A binder for the small ribosomal subunit protein bS6 (here from the Terrabacteria group) faces a mixed surface. Its strands offer greasy side chains to cover, but acidic and basic groups sit among them, and a nearby loop adds backbone and aromatic surface. The binder has to bury the greasy parts without stranding the charges. The starting point is a nanobody, a single antibody domain that reaches its target mainly through three loops, CDR1 to CDR3. All structures and all binding outcomes here are computed by prediction models; none has been measured in a laboratory.

Target, bS6: MRQYELMCILNPDLEESRIDEIVNRFQEIVRNNGGEVQGVDKWGKKRLAYPIKRFHDGYYVVMNFTGNNELLKELDRIAKITEENLRHIIVRRD

Starting nanobody: EVQLVESGGGLVQAGGSLRLSCVASGIKLRRSLLAWYRQPPGNERDWVATIWLIYIEYADSVKGRFTVSRDNAKNTLYLQMNSLEPEDTATYYCWDIKREIWGQGTLVTVSS

Predicted complex (target, then binder):
Amino acid sequence: MRQYELMCILNPDLEESRIDEIVNRFQEIVRNNGGEVQGVDKWGKKRLAYPIKRFHDGYYVVMNFTGNNELLKELDRIAKITEENLRHIIVRRD
Amino acid sequence: EVQLVESGGGLVQAGGSLRLSCVASGIKLRRSLLAWYRQPPGNERDWVATIWLIYIEYADSVKGRFTVSRDNAKNTLYLQMNSLEPEDTATYYCWDIKREIWGQGTLVTVSS
Repeated sequence: MRQYELMCILNPDLEESRIDEIVNRFQEIVRNNGGEVQGVDKWGKKRLAYPIKRFHDGYYVVMNFTGNNELLKELDRIAKITEENLRHIIVRRD
Repeated sequence: EVQLVESGGGLVQAGGSLRLSCVASGIKLRRSLLAWYRQPPGNERDWVATIWLIYIEYADSVKGRFTVSRDNAKNTLYLQMNSLEPEDTATYYCWDIKREIWGQGTLVTVSS
């Protein structure tokens, strides 16, 4: 098990309840695949450095978690098919 | 109070090199999402590079010439600029995306 961070940039126009549903789903994927969620930090709406899918703003969420390669593949897969997710990056924290 | 302070700017000949520093106080840069921007005279700020943990991304105009690095012990972000061209002339800023905090900037002038 290693430490990772997921950064998601979500559609900035989402209601808070929908943001919470998406974030909870990502947390469930971590827990159901043998990982541990260490924290979730909702940064809120921020101006993007460059447009993504014609959005000039995005809602940033960062999740810190532990996991293995199989967990990362599943989290990445689900993030890719989540329509409200404009972009995500998963990096090893150390 | 969170502050970012850029330094290392100056006058340099075309083809030369320069290393910029951004020293942070009040936050740890290790886990921060940070960016370099530049503002050419009379123009808007242009994105240069982003760093988050081991993830680094560069604008096409600077790829292969500029390198971002971070020294966690000194809480400092660096921008190594090589093969400088007159169009690189700008005030360079570091930016903390989460906190939306800019540094004061450091001027780089590239003469031909």

Residues are numbered sequentially along each chain. In the starting model, CDR2 does much of the covering: binder W52 lies over target E5, M7, V62, I89 and V91, L53 touches E5 and V91, and Y55 hydrogen-bonds to R87 while resting on I89. E57 pairs with R87 and hydrogen-bonds to Y50. From CDR1, L33 covers M7 and W43, and R31 pairs with E5. In CDR3, K98 pairs with D41 and E100 with K46. This is the first template.

### R31T in CDR1

Following R31T, the modelled complex is about equally stable, and the template stays as it was. Binder R31 forms a salt bridge with target E5 but also sits near R93, another positive charge. T31 has no lasting contact with the target. Perhaps the attraction to E5 and the repulsion from R93 roughly cancel, so that losing both costs little.

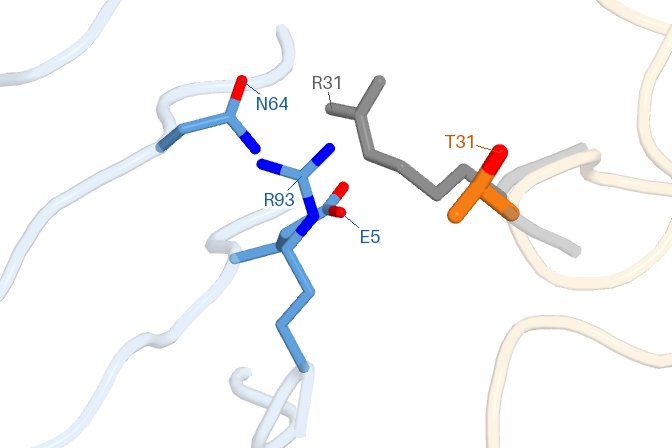
Close-up of R31T, with the old side chain in gray, the new one in orange, and target residues E5, N64 and R93 in blue. Here and below, any dashes link polar atoms that lie close in one sampled model; a bond that most other predictions lack is treated as absent in the text.

### L53Y/E100V in CDR2 and CDR3

The L53Y/E100V variant is scored against the template, and its predicted binding is judged worse, so neither mutation is kept. Y53 holds on to E5 and V91, adds a hydrogen bond to E5 and reaches R93. V100 still touches K46 but can't form the salt bridge that E100 made. The lost charge pair may outweigh the gains at 53, though the two mutations aren't separated here.

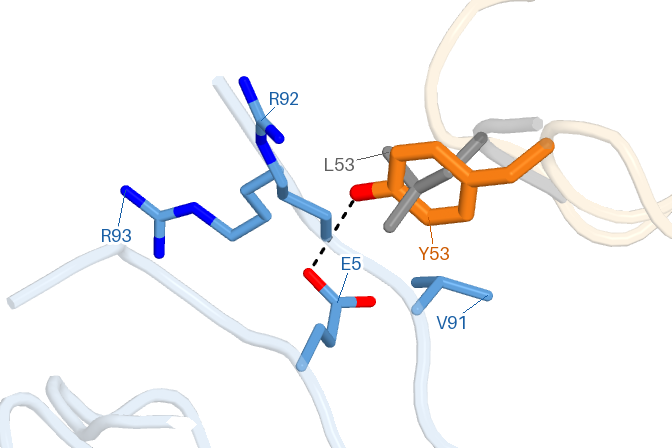
Close-up of L53Y, with target residues E5, V91, R92 and R93.

### Y55M in CDR2

Introduced into the template, Y55M produces a large predicted loss in binding, and Y55 remains. The tyrosine hydrogen-bonds to target R87 and rests on I89. M55 keeps the I89 contact but has no hydroxyl, so the bond to R87 is gone. L33 picks up a contact with Y60, which evidently doesn't compensate. A likely reading is that grease alone is not enough beside R87.

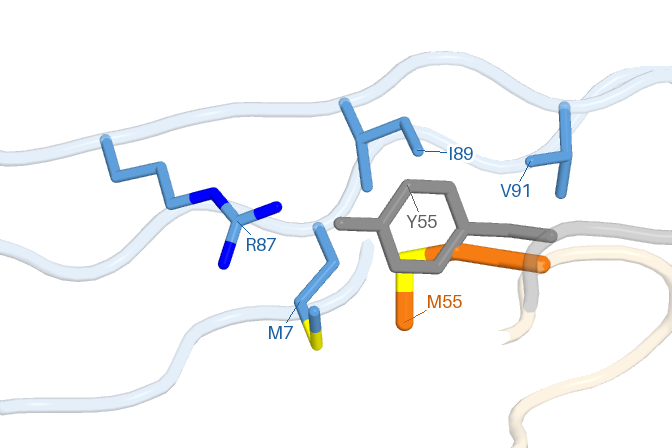
Close-up of Y55M, with target residues M7, R87, I89 and V91.

### W52L/L53D in CDR2

Checked in silico, W52L/L53D looks like a severe binder downgrade, and the template is unchanged. W52 is the broad side chain over E5, M7, V62, I89 and V91, with L53 beside it on E5 and V91. In the variant, the model can't place either new side chain with confidence. Leucine covers less than tryptophan, and aspartate brings a negative charge close to E5, so both could plausibly hurt; their shares are unknown.

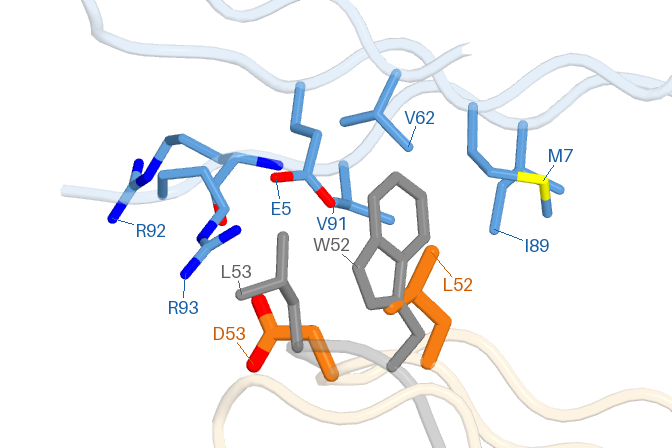
Close-up of W52L/L53D, with target residues E5, M7, V62, I89, V91, R92 and R93.

### Y55S in CDR2

In the model, Y55S renders the binder far less sticky toward the target, and Y55 stays. Serine has a hydroxyl but is much smaller than tyrosine. S55 only grazes I89 and V91 and no longer bonds to R87, while neighboring W52 loses its contact with V91. The probable problem is reach: a polar group helps little if the side chain is too short to deliver it.

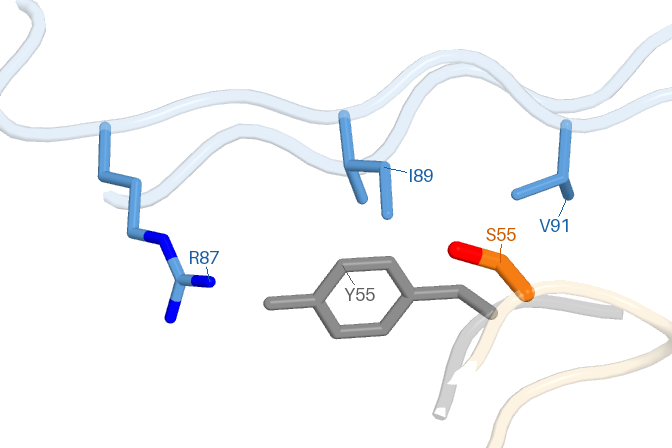
Close-up of Y55S, with target residues R87, I89 and V91.

### Y55Q in CDR2

Judged against the template, Y55Q confers strongly diminished predicted binding, so it isn't carried forward. Q55 is longer than serine and touches I89 and V91, yet it makes no hydrogen bond to R87. Several contacts appear elsewhere: L33 and I97 reach Y60, and the Y37 side chain bonds to the backbone of A49. W52 loses V91. The new contacts don't seem to replace what the tyrosine supplied.

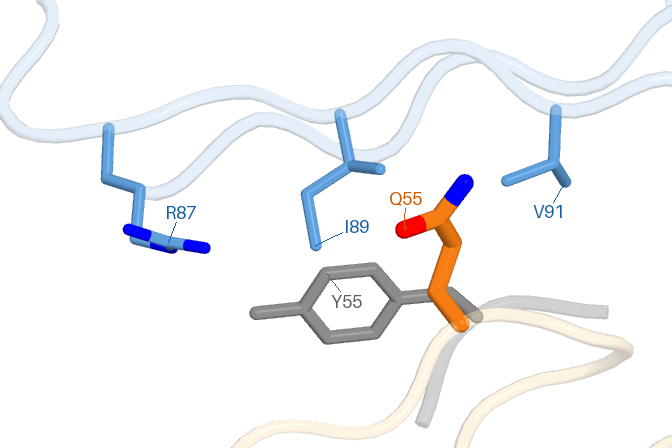
Close-up of Y55Q, with target residues R87, I89 and V91.

### L53F/Y55Q in CDR2

Following L53F/Y55Q, the complex is predicted to be far less stable, and the template holds. F53 rests on V91 but loses the contact L53 had with E5. Q55 touches I89 and again misses R87. Since Y55Q alone also fared far worse, it could account for much of this result; the pair says little about phenylalanine at 53.

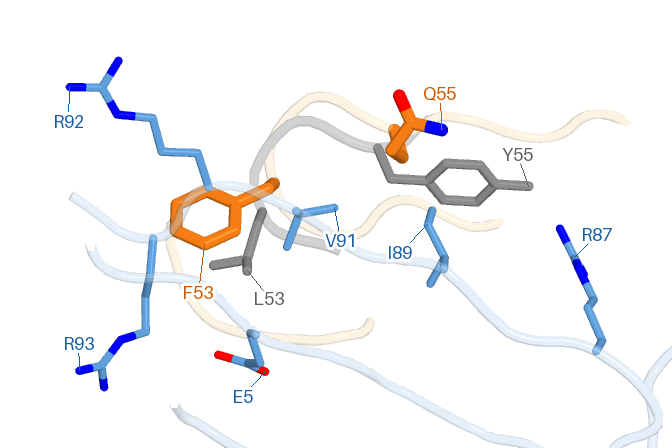
Close-up of L53F/Y55Q, with target residues E5, R87, I89, V91, R92 and R93.

### R31N/E100D in CDR1 and CDR3

The R31N/E100D variant is scored against the template, and its predicted binding is judged worse; both original residues stay. N31 gives up the salt bridge with E5. D100 keeps the negative charge of E100 but is one carbon shorter, and it has no lasting contact with K46. New contacts from Y37 and W95 to A49 don't rescue the variant. Shorter reach may explain the loss at 100, but this pair can't assign the blame.

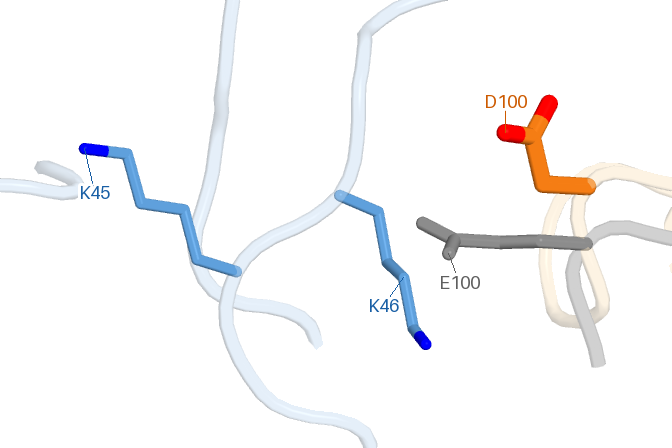
Close-up of E100D, with target residues K45 and K46.

### L33F/E57D in CDR1 and CDR2

Introduced into the template, L33F/E57D produces a large predicted loss, and neither mutation is kept. F33 still covers M7 and W43 and adds Y60. D57 keeps the salt bridge with R87 but loses both the hydrogen bond to Y50 and the packing against it. The shorter acid is a reasonable suspect, although a bulkier residue at 33 could also be disruptive.

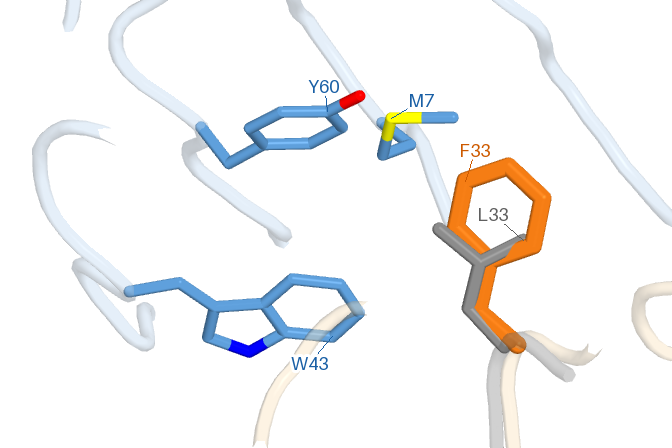
Close-up of L33F, with target residues M7, W43 and Y60.

### L33F/E100L in CDR1 and CDR3

Checked in silico, L33F/E100L looks like a severe binder downgrade, and the template stands. The model settles on no reliable placement for F33 or L100, so there are no new contacts to interpret. What can be said is that leucine has no charge with which to pair with K46. How much each mutation contributes remains open.

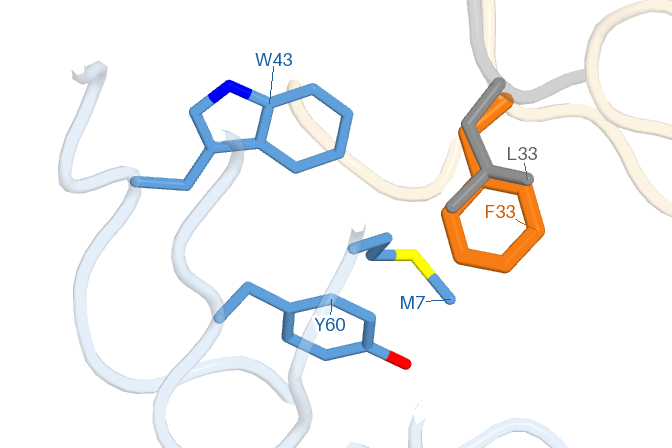
Close-up of L33F, from the variant that also carries E100L, with target residues M7, W43 and Y60.

### R31N in CDR1

In the model, R31N alone renders the binder less sticky toward the target, and R31 stays. N31, like T31, loses the salt bridge with E5 and finds no lasting partner. Yet threonine was roughly neutral here and asparagine is not. The contacts don't explain that difference.

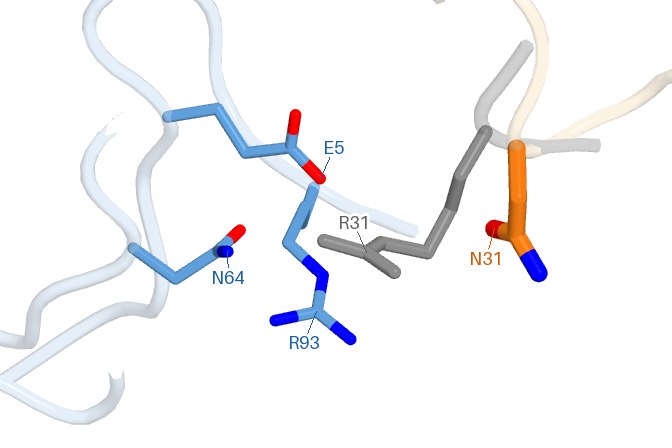
Close-up of R31N, with target residues E5, N64 and R93.

### E57F in CDR2

Judged against the template, E57F confers strongly diminished predicted binding, and E57 is retained. The glutamate bonds to Y50 and pairs with R87; F57 drops both and touches I89 instead. Y55 also loses its hydrogen bond to R87. L33, Y37 and W47 gain contacts, without rescuing the variant. Replacing an acid with a greasy ring probably leaves R87 poorly satisfied.

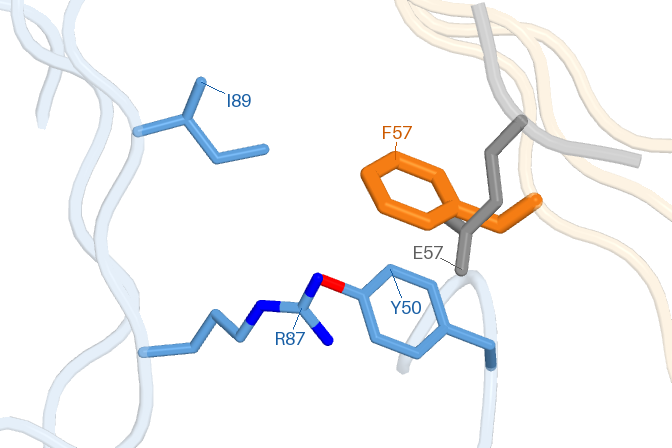
Close-up of E57F, with target residues Y50, R87 and I89.

### L33N in CDR1

Following L33N, the complex is predicted to be far less stable, so L33 stays. Leucine covers M7 and W43, both largely greasy. N33 has no confidently modelled position. Asparagine is polar, and a likely cost is putting a group that prefers water against a surface that offers it little.

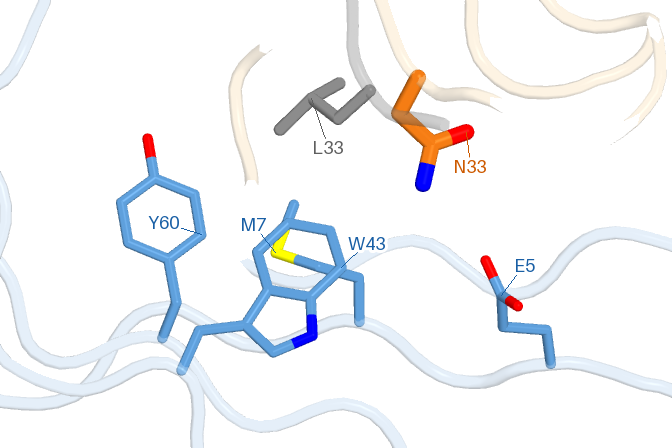
Close-up of L33N, with target residues E5, M7, W43 and Y60.

### R31K in CDR1

The R31K variant is scored against the template, and its predicted binding is judged worse; the arginine remains. Lysine keeps the positive charge, but K31 forms no lasting contact with E5. L33 gains Y60 and Y37 bonds to the backbone of A49, with no overall benefit. Charge alone evidently doesn't preserve the pairing, but why K31 should fare worse than T31 is unclear.

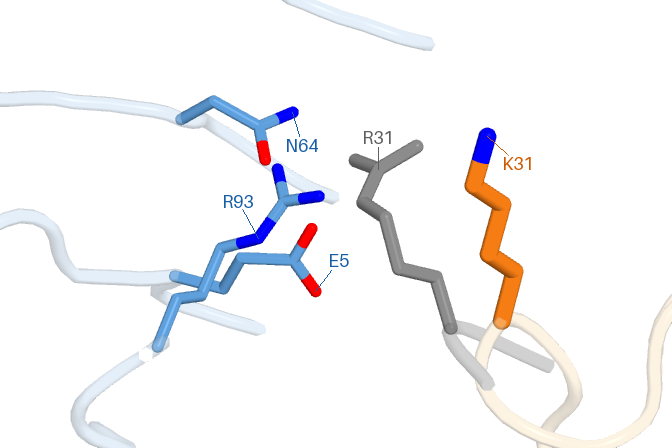
Close-up of R31K, with target residues E5, N64 and R93.

### I97W in CDR3

Introduced into the template, I97W produces a predicted gain in binding and becomes the new template. I97 makes only slight contact with K46 and Y60. W97 covers L48, A49 and Y60, and its backbone hydrogen-bonds to K46. E100 loses its packing against K46. The gain likely comes from a large aromatic side chain covering loop surface that isoleucine left mostly open.

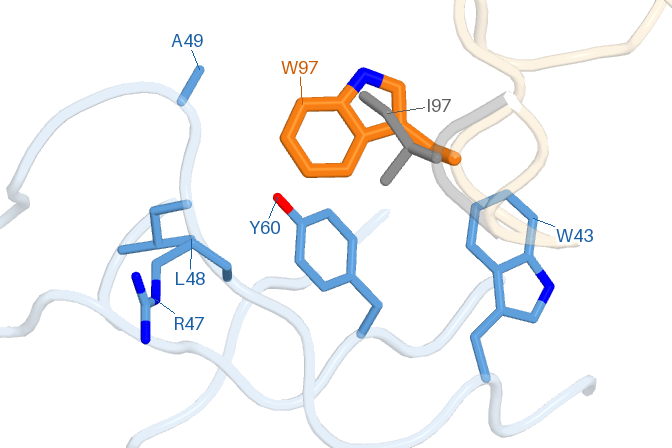
Close-up of I97W, with target residues W43, R47, L48, A49 and Y60.

### W52Y/L53F in CDR2

Checked in silico on the template carrying W97, W52Y/L53F looks like a binder upgrade, and both mutations are carried forward. Y52 keeps W52's contacts with M7, I89 and V91 and now hydrogen-bonds to E5. F53 keeps E5 and V91 and adds R93. A plausible reading is that the pair retains its aromatic cover while giving E5 a polar partner, though the two mutations weren't tested apart.

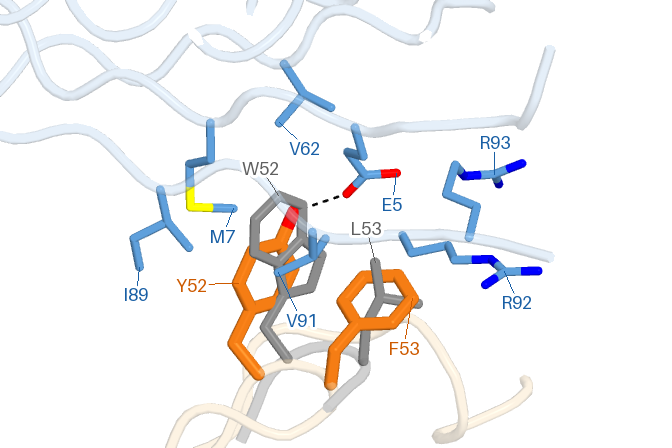
Close-up of W52Y/L53F, with target residues E5, M7, V62, I89, V91, R92 and R93.

### The best design and what this target wants

The overall best design carries I97W, W52Y and L53F, and is predicted to bind far better than the starting nanobody.

Final design: EVQLVESGGGLVQAGGSLRLSCVASGIKLRRSLLAWYRQPPGNERDWVATIYFIYIEYADSVKGRFTVSRDNAKNTLYLQMNSLEPEDTATYYCWDWKREIWGQGTLVTVSS

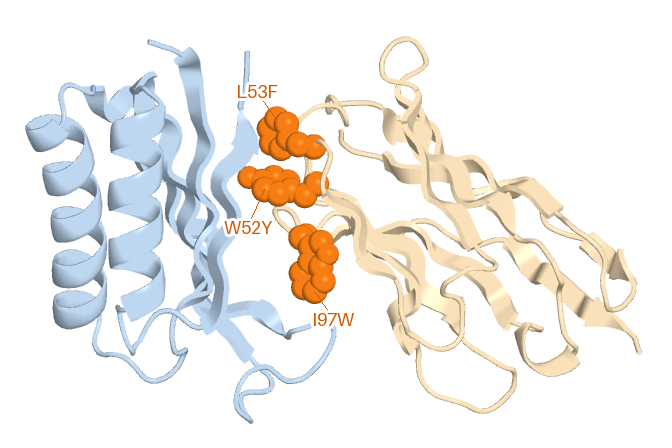
The whole final complex, with the target in pale blue, the binder in pale orange, and the side chains that differ from the start as orange spheres.

The predictions favor broad, mostly aromatic cover over the strands, with polar groups where the target is charged. Position 55 is the clearest case: methionine, serine and glutamine all lose the bond to R87 and all fare far worse, so tyrosine is favored. Position 57 favors glutamate, which serves Y50 and R87 together; phenylalanine fails there, and aspartate is doubtful, having been tried only alongside L33F. Position 33 favors leucine over M7 and W43. Asparagine should be avoided, while phenylalanine appeared only in losing pairs.

At 52 and 53, tyrosine and phenylalanine work as a pair, and their separate worth is unknown. At 97, tryptophan is favored for covering the loop around L48 and A49. Glutamate at 100 is the cautious choice opposite K46, since valine, aspartate and leucine all appeared in losing variants, though never alone. K98, which pairs with D41, was never varied.

Position 31 is the least settled. Threonine is about neutral, asparagine and lysine are worse, and in the final model R31 rests against R93 without its salt bridge to E5. The predictions give no strong reason to change it, and no simple rule for what belongs there.